# Fitting a helical minibinder to an SCP2 domain

The site on this SCP2 domain-containing protein from Actinomycetes posed a mixed chemical problem. A binder had to cover a nonpolar patch of methionine, alanine and phenylalanine side chains while accommodating the backbone polar groups and charged residues around it.

Target sequence: MNAPAAQPVTYPAAVDRLRSILTSSTLGEVGAVYAFHFTDGGEATLDGSSAAGLGYVDDDPAAHGLTPDFEVRLSREDFAKLVFGELHPMAGMATGRMKLTGSFKQAIKLDRLLKG

Starting binder, 70 residues: SKEELVEYFYRMLRELVAADPDAKPLVDEILRKFNEKGPKDEEEIEDFMDKAFDKLKEFFEKKFAKKKKN

Predicted starting complex, target first:
Amino acid sequence: MNAPAAQPVTYPAAVDRLRSILTSSTLGEVGAVYAFHFTDGGEATLDGSSAAGLGYVDDDPAAHGLTPDFEVRLSREDFAKLVFGELHPMAGMATGRMKLTGSFKQAIKLDRLLKG
Amino acid sequence: SKEELVEYFYRMLRELVAADPDAKPLVDEILRKFNEKGPKDEEEIEDFMDKAFDKLKEFFEKKFAKKKKN
Repeated sequence: MNAPAAQPVTYPAAVDRLRSILTSSTLGEVGAVYAFHFTDGGEATLDGSSAAGLGYVDDDPAAHGLTPDFEVRLSREDFAKLVFGELHPMAGMATGRMKLTGSFKQAIKLDRLLKG
Repeated sequence: SKEELVEYFYRMLRELVAADPDAKPLVDEILRKFNEKGPKDEEEIEDFMDKAFDKLKEFFEKKFAKKKKN
């Protein structure tokens, strides 16, 4: 069975995974805007502010008139690990791989979203 | 549910200490205060968790600011 062969934990694969889990129903349940600031360059937005939200975009929330509810600073490699569940927000913070800005409630919501 | 929030809080704190044992004294104090205050509903639990989260963020920000210098 070929399905168990792991897809590499890469940034493009992580974006594909996010887009597959971000549907109109999951976006409406998130109710938040997450900003990602990549230490190796670039920014991304996960817009779950409504069922008709933008989903995942490779841009700053401000470019779309959005104010982030929670912000994460990390490398693109660590972002991929976060999305695939190989890095958790608290462990990332404790090891200096992630800087989190915002409330614990929003950190829980992000973690639940990525978990599935 | 508040039970689910409390379980999530304990799990996240346990994972944090596993990742960095230097945080254990702070985590132990956070847990002691949580049990002493006994927050009764989701709002009180979330408020406590936010304050604890702020203390944890401050702890790690100071720790890694020192490492950036050398």

All structures and effects here were computed from a model of the interface, and none was measured. The starting binder met the target through helices 1 and 3, and each variant was made from the running best.

## Glu46Asp

Glu46Asp left the binder's predicted hold on the target tighter than that of the starting design. On helix 3, the glutamate had formed a salt bridge with target Lys105. The shorter aspartate still touched that lysine but lost the bridge. Binder Met49 gained target Ile108, and binder Lys57 left target Met93. A small resettling of the helix may have helped, though the contacts gave no clear cause. Asp46 was carried forward.

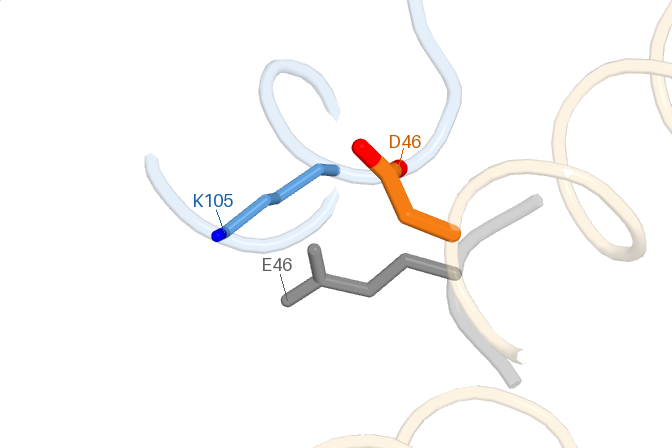
Glu46Asp beside target Lys105, with the old side chain gray, the new one orange and the target residue blue. Only one of the repeated predictions is pictured each time, with dashes for its possible hydrogen bonds; a bond that most other predictions lack is treated as absent in the text.

## Met12Arg+Lys57Ile

In the presence of Met12Arg+Lys57Ile, predicted binding appeared greatly diminished. The variant could not be placed reliably on the target. Met12, on helix 1, had lain against target Met90, Phe104, Ile108 and Asp111, while Lys57, on helix 3, had hydrogen-bonded to the backbone of target Gly102. Placing a charge among mostly nonpolar neighbours, removing that bond, or both could have been responsible.

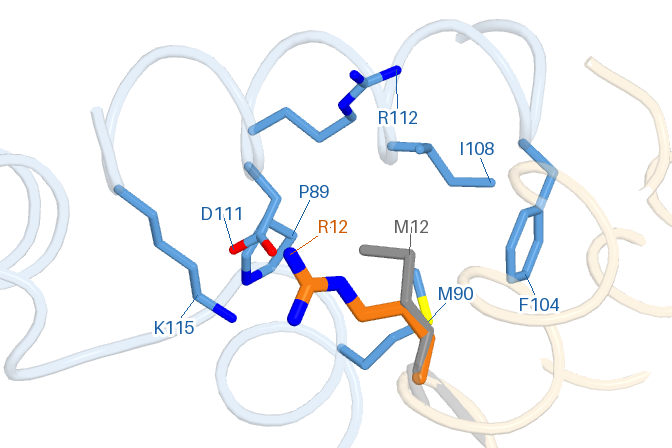
Met12Arg laid onto the earlier pose, near target Met90, Phe104, Ile108 and Asp111.

## Arg11Phe+Met12Tyr+Glu42Met+Phe53Tyr

The computed change in binding for Arg11Phe+Met12Tyr+Glu42Met+Phe53Tyr was a large decrease. Binder Tyr12 added a hydrogen bond to target Asp111, but Phe11 and Met42 found no lasting partner. On helix 3, Tyr53 kept most of the phenylalanine's neighbours and lost target Leu100. Its hydroxyl may have suited that nonpolar spot poorly, although the replacement was not tested alone.

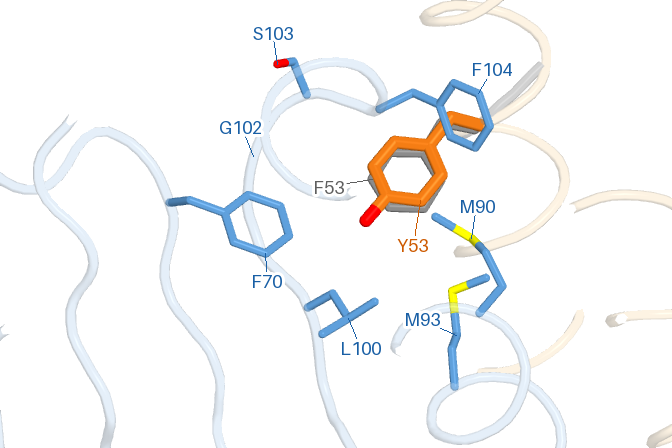
Phe53Tyr among target Met90, Met93, Leu100 and Phe104.

## Phe9Trp+Asp46Gln+Met49Gln+Phe64Tyr

Phe9Trp+Asp46Gln+Met49Gln+Phe64Tyr was predicted to make a poorer binder than the running best. Binder Trp9 stayed against target Phe104, and Tyr64 added a hydrogen bond to the backbone of target Ala94. Earlier in helix 3, however, Gln46 only grazed target Lys105 and Gln49 lost target Ile108. That thinner packing may have outweighed the added polar contact.

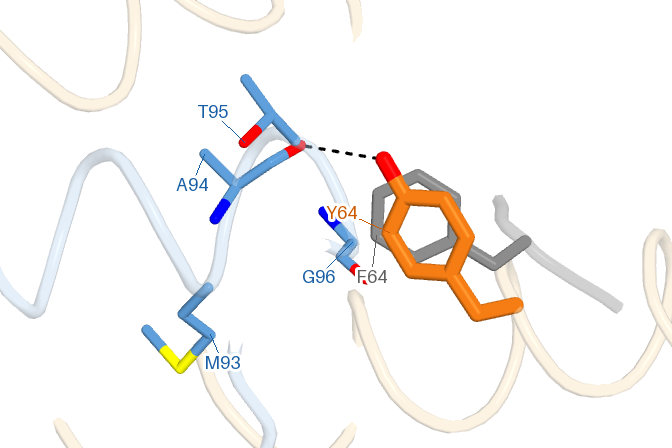
Phe64Tyr beside target Ala94, Thr95 and Gly96.

## Met12Asn+Glu15Ile

Met12Asn+Glu15Ile tightened the modelled hold relative to the running best. On helix 1, Asn12 kept target Met90 and Phe104 while giving up Ile108 and Asp111. Ile15 lay against target His88, as the glutamate had, and binder Tyr8 gained a hydrogen bond to target Arg112. Removing a carboxylate beside the nonpolar patch may have lowered the cost of shedding water, but neither replacement could be credited separately. Both were carried forward.

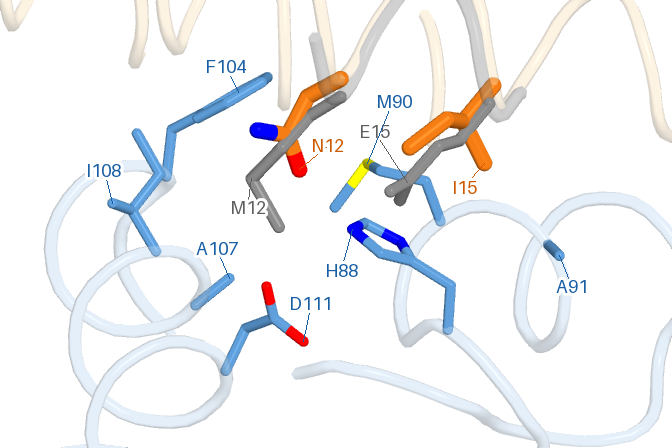
Met12Asn and Glu15Ile with target His88, Met90, Ala91 and Phe104.

## Tyr8Phe+Asn12Leu+Leu16Pro+Phe64Val

With Tyr8Phe+Asn12Leu+Leu16Pro+Phe64Val, binding appeared much weaker in the prediction. Lacking a hydroxyl, binder Phe8 lost the bond to target Arg112. Leu12 lost target Met90, and Val64 no longer held target Ala94, Thr95 or Gly96. Pro16 still met target Met90, but proline has no backbone amide hydrogen and may have disturbed helix 1.

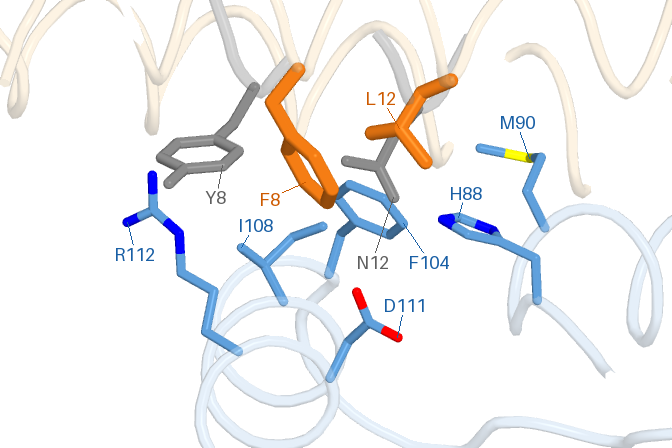
Asn12Leu and Tyr8Phe with target Met90, Phe104, Ile108 and Arg112.

## Phe9Trp+Asn12Tyr+Leu16Met+Asp20Met

For Phe9Trp+Asn12Tyr+Leu16Met+Asp20Met, the predicted effect on binding was a decrease. Binder Trp9 kept target Phe104, Tyr12 spread to target His88 and Ile108 and hydrogen-bonded to Asp111, Met16 added target Met93, and the loop residue Met20 settled against target Ala94. Meanwhile binder Tyr8 lost its bond to target Arg112, Asp46 left target Lys105, and Phe53 left target Leu100. Extra bulk along helix 1 may have compromised the seating of helix 3.

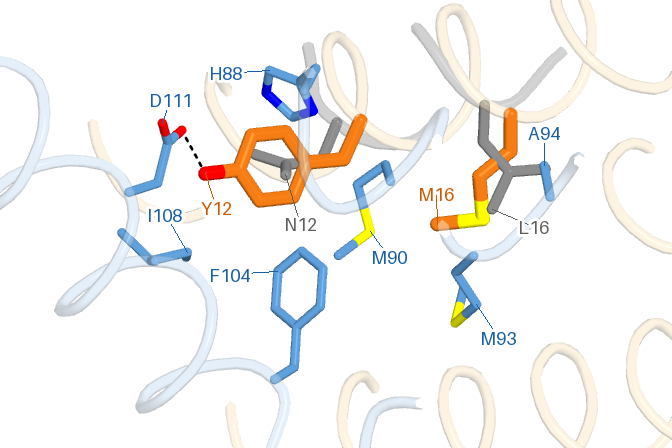
Asn12Tyr and Leu16Met with target His88, Met90, Met93 and Asp111.

## Tyr8Lys+Asp46Asn+Asp50Phe+Glu61Gln

A binder carrying Tyr8Lys+Asp46Asn+Asp50Phe+Glu61Gln was expected to be far poorer than the running best. No dependable complex emerged. Binder Asp50 had touched target Ser103 and hydrogen-bonded to the backbone of Phe104, a bond that a phenyl ring cannot make. The variant also stripped negative charge from helix 3 near target Lys105 and Lys99, and put a lysine where Tyr8 had met target Arg112. Any of these could have contributed.

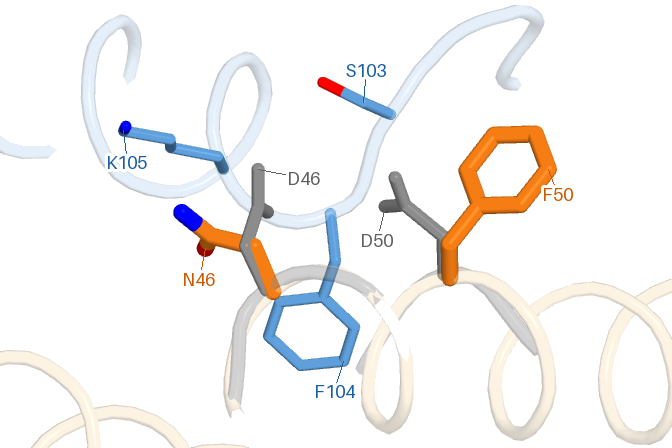
Asp50Phe and Asp46Asn laid onto the earlier pose, beside target Ser103, Phe104 and Lys105.

## Ala19Asp+Met49Gly

Ala19Asp+Met49Gly left the predicted hold far looser than that of the running best. The binder's position became uncertain. Ala19, on helix 1, had rested against target Ala91, which offers a carboxylate little. Met49 had covered target Phe104 and Ile108, and glycine both removes that side chain and tends to destabilize helices. Either replacement was a plausible cause.

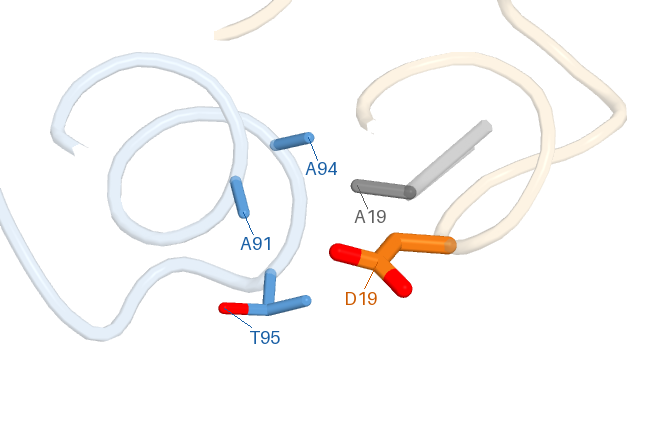
Ala19Asp near target Ala91, Ala94 and Thr95.

## Asn12Ser+Leu16Gln+Met49Glu+Phe60Gln

In the presence of Asn12Ser+Leu16Gln+Met49Glu+Phe60Gln, modelled binding appeared sharply reduced. Binder Ser12 lost target Phe104, and Glu49 made no stable contact where methionine had reached target Phe104 and Ile108. Gln16 touched target Met90 and Ala94, and Gln60 kept target Met93 and Ala94. Although these amides reached the nonpolar surface, they probably made poor substitutes for hydrocarbon side chains.

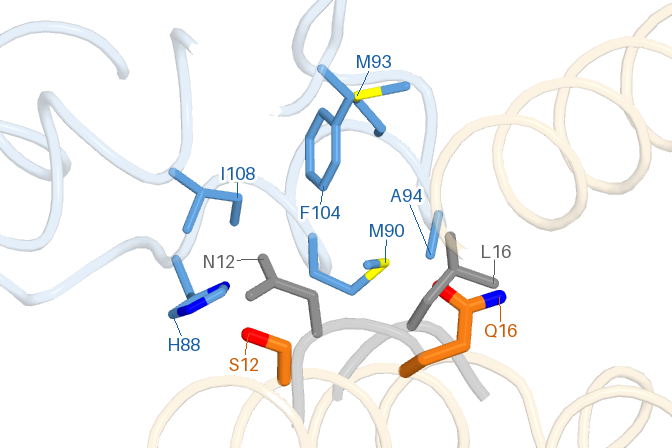
Asn12Ser and Leu16Gln with target Met90, Ala94 and Phe104.

## Asp20Tyr+Phe53Met

The computed change for Asp20Tyr+Phe53Met was a decrease in binding. The loop residue Tyr20 reached target Thr95. Binder Met53 kept target Met90, Met93 and Phe104 and added Ala94, but lost Leu100, Gly102 and Ser103. The binder moved on the target, and its Phe9 and Asn12 came away from target Phe104. This suggested that the ring's shape at position 53 helped set the orientation, though Tyr20 could also have driven the move.

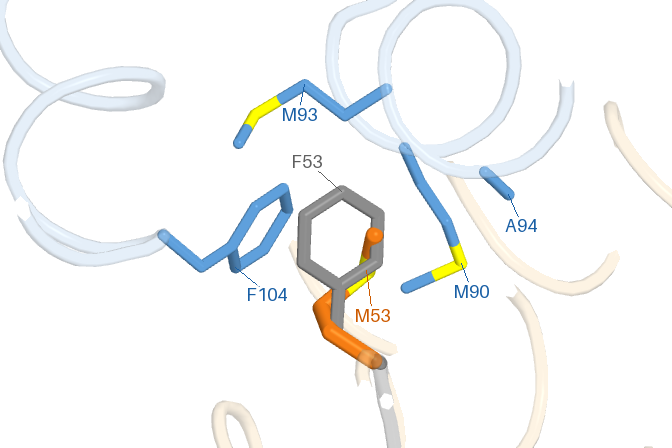
Phe53Met with target Met90, Met93, Ala94 and Phe104, the old binder laid onto the new pose.

## Asn12Phe+Arg14Lys+Glu42Tyr+Glu61Asp

Asn12Phe+Arg14Lys+Glu42Tyr+Glu61Asp gave a binder predicted to be about on par with the running best. Phe12 kept the asparagine's partners and added target His88, Ala107, Ile108 and Asp111, while position 14 stayed off the interface. On helix 3, Tyr42 met target Lys105, and Asp61 and Asp46 formed salt bridges with target Lys99 and Lys105, respectively. Binder Tyr8 lost its bond to target Arg112. The contacts did not explain why a broader interface brought no gain, and the variant was not kept.

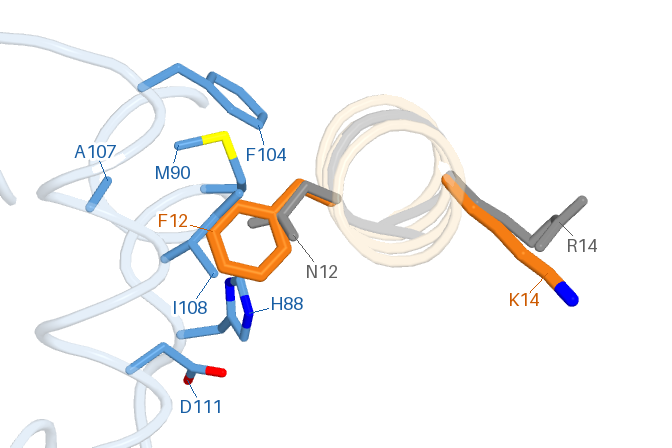
Asn12Phe and Arg14Lys with target His88, Met90, Phe104 and Ile108.

## Leu16Glu+Lys57Ala+Phe60Trp+Phe64Tyr

Leu16Glu+Lys57Ala+Phe60Trp+Phe64Tyr greatly loosened the computed hold on the target. Without a trustworthy bound arrangement, only the old contacts offered clues. Glu16 put a charge where leucine had met target Met90, and Ala57 could not supply the lysine's bond to target Gly102. The larger rings at binder positions 60 and 64 may also have fitted poorly along target Met93 to Gly96.

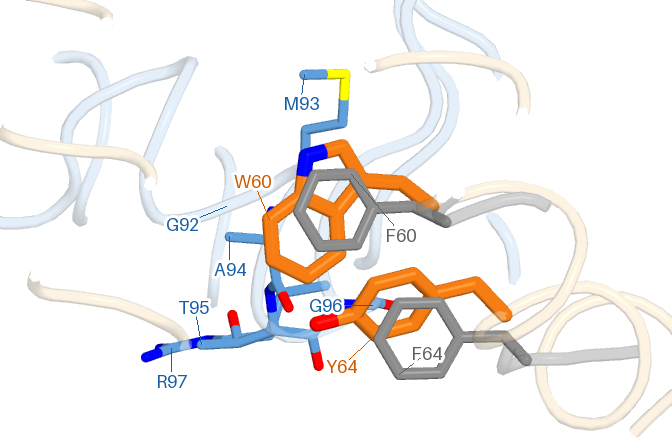
Phe64Tyr and Phe60Trp laid onto the earlier pose, beside target Met93, Ala94, Thr95 and Gly96.

## Asn12Ile+Leu16Tyr+Met49Leu+Glu61Trp

With Asn12Ile+Leu16Tyr+Met49Leu+Glu61Trp present, predicted binding appeared strongly diminished. Binder Tyr16 added target Met93 and Ala94, and Trp61 leaned on target Lys99. However, binder Ile12 and Phe9 lost target Phe104, Leu49 lost target Ile108, and Tyr8 exchanged target Arg112 for Asp111. Added hydrophobic bulk apparently could not compensate for a poorer fit around target Phe104.

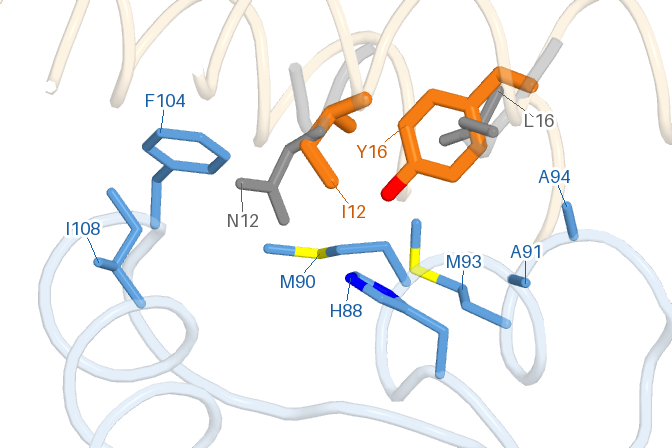
Leu16Tyr and Asn12Ile with target Met90, Met93, Ala94 and Phe104.

## Lys57Leu+Phe64Asn

The modelled result for Lys57Leu+Phe64Asn was a large drop in binding. On helix 3, Leu57 traded the hydrogen bond to target Gly102 for contact with target Met93 and Leu100. Asn64 bonded to the backbone of target Met93 and kept Gly96, but uncovered Ala94 and Thr95. The new contacts were probably worth less than the lysine's bond and the ring's coverage together.

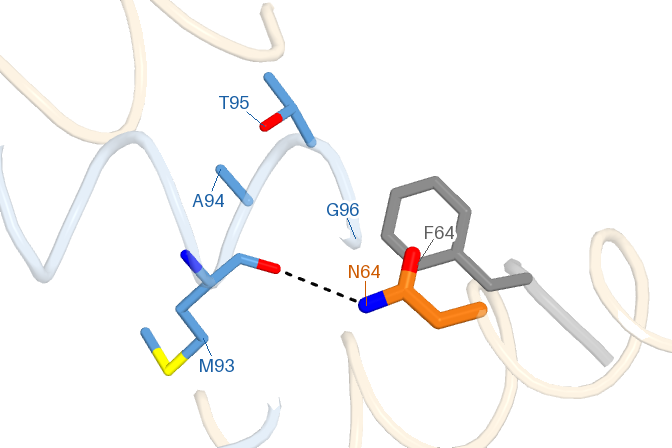
Phe64Asn beside target Met93, Ala94, Thr95 and Gly96.

## Tyr8Ala+Leu16Ile+Asp50Asn+Glu58Lys

Tyr8Ala+Leu16Ile+Asp50Asn+Glu58Lys was predicted to make a better binder than the running best. On helix 1, Ala8 kept target Ile108 but lost Arg112, Ile16 reached target Met93 as well as Met90, and Ile15 gained target Ala91. On helix 3, Asn50 preserved the contact with target Ser103 and the bond to the Phe104 backbone, while Lys58 made no lasting contact. Closer nonpolar packing by helix 1 was one possible explanation, though no replacement was isolated. All four were carried forward.

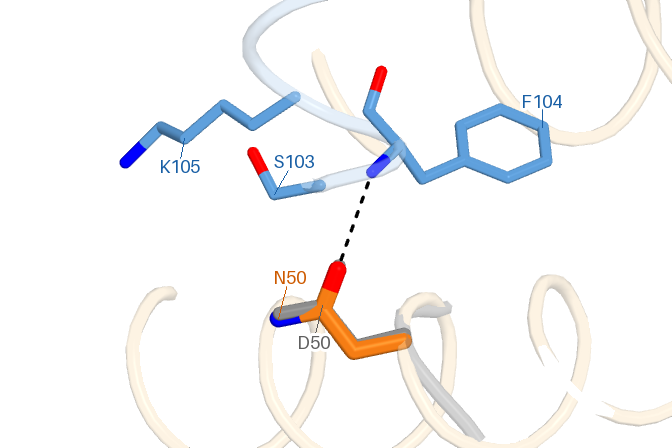
Asp50Asn beside target Ser103, Phe104 and Lys105.

## Ile16Trp+Phe53Asn+Leu56Tyr+Phe64Asn

Ile16Trp+Phe53Asn+Leu56Tyr+Phe64Asn left the expected hold much looser than that of the running best. Binder Asn53 touched target Ser103 and bonded to the Phe104 backbone, but abandoned Met90, Met93 and Leu100. The binder repositioned, with Tyr56 occupying part of the old ring's site and Trp16 meeting target Met90 and Phe104. Asn64 merely brushed target Lys99. The new aromatics seemingly could not stand in for the lost phenylalanines.

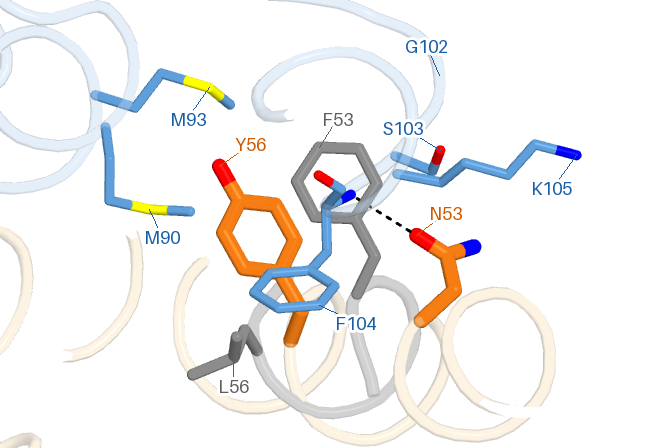
Phe53Asn and Leu56Tyr with target Met90, Met93, Ser103 and Phe104, the old binder laid onto the new pose.

## Leu5Gln+Ala8Ile+Asn12His+Asp46Glu

In the presence of Leu5Gln+Ala8Ile+Asn12His+Asp46Glu, computed binding appeared diminished. On helix 1, Gln5 lost the leucine's glancing contacts, Ile8 kept target Ile108, and His12 added target His88. Glu46 restored the salt bridge with target Lys105, while binder Asn50 lost target Ser103 and Phe53 lost target Gly102. The result agreed with the earlier preference for Asp46, although the other replacements may have contributed.

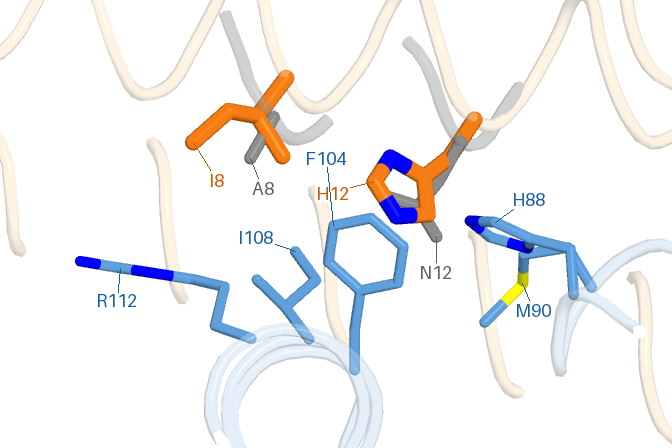
Asn12His and Ala8Ile with target His88, Met90, Phe104 and Ile108.

## The resulting design and what the target asks of a binder

The overall best design carried Tyr8Ala+Met12Asn+Glu15Ile+Leu16Ile+Glu46Asp+Asp50Asn+Glu58Lys. It was predicted to bind far better than the start, with a confidently modelled interface.

Final sequence: SKEELVEAFYRNLRIIVAADPDAKPLVDEILRKFNEKGPKDEEEIDDFMNKAFDKLKKFFEKKFAKKKKN

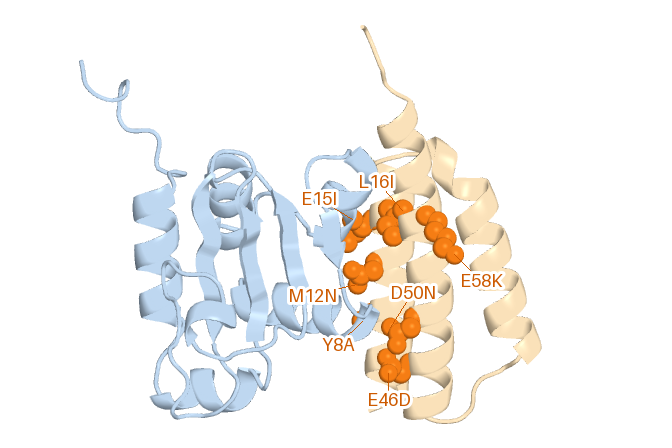
The final complex, with the target pale blue, the binder pale orange and the side chains that differ from the start as orange spheres.

On binder helix 3, the predictions favored a nonpolar ridge: Met49 against target Phe104, Phe53 amid target Met90, Met93, Leu100 and Phe104, and Phe60 and Phe64 along target Met93 to Gly96. Beside it, they favored side chains that hydrogen-bond to the target backbone, with Asn50 reaching target Phe104 and Lys57 reaching target Gly102. Aspartate was preferred to glutamate at binder position 46, next to target Lys105, and this was the only preference tested in isolation.

On helix 1, the favored combination had Ala8 on target Ile108, Phe9 and Asn12 around target Phe104, and aliphatic Ile15, Ile16 and Ala19 over target His88, Met90, Ala91 and Met93. Position 12 followed no simple size rule, since a variant with phenylalanine there came out about level.

The predictions disfavored variants that put charges at binder positions 12, 16, 19 or 49, introduced proline or glycine into the helices, or replaced Met49, Phe53, Lys57, Phe60 or Phe64, though all of these changes came in combinations. Extra contacts and salt bridges were no guarantee of stronger predicted binding.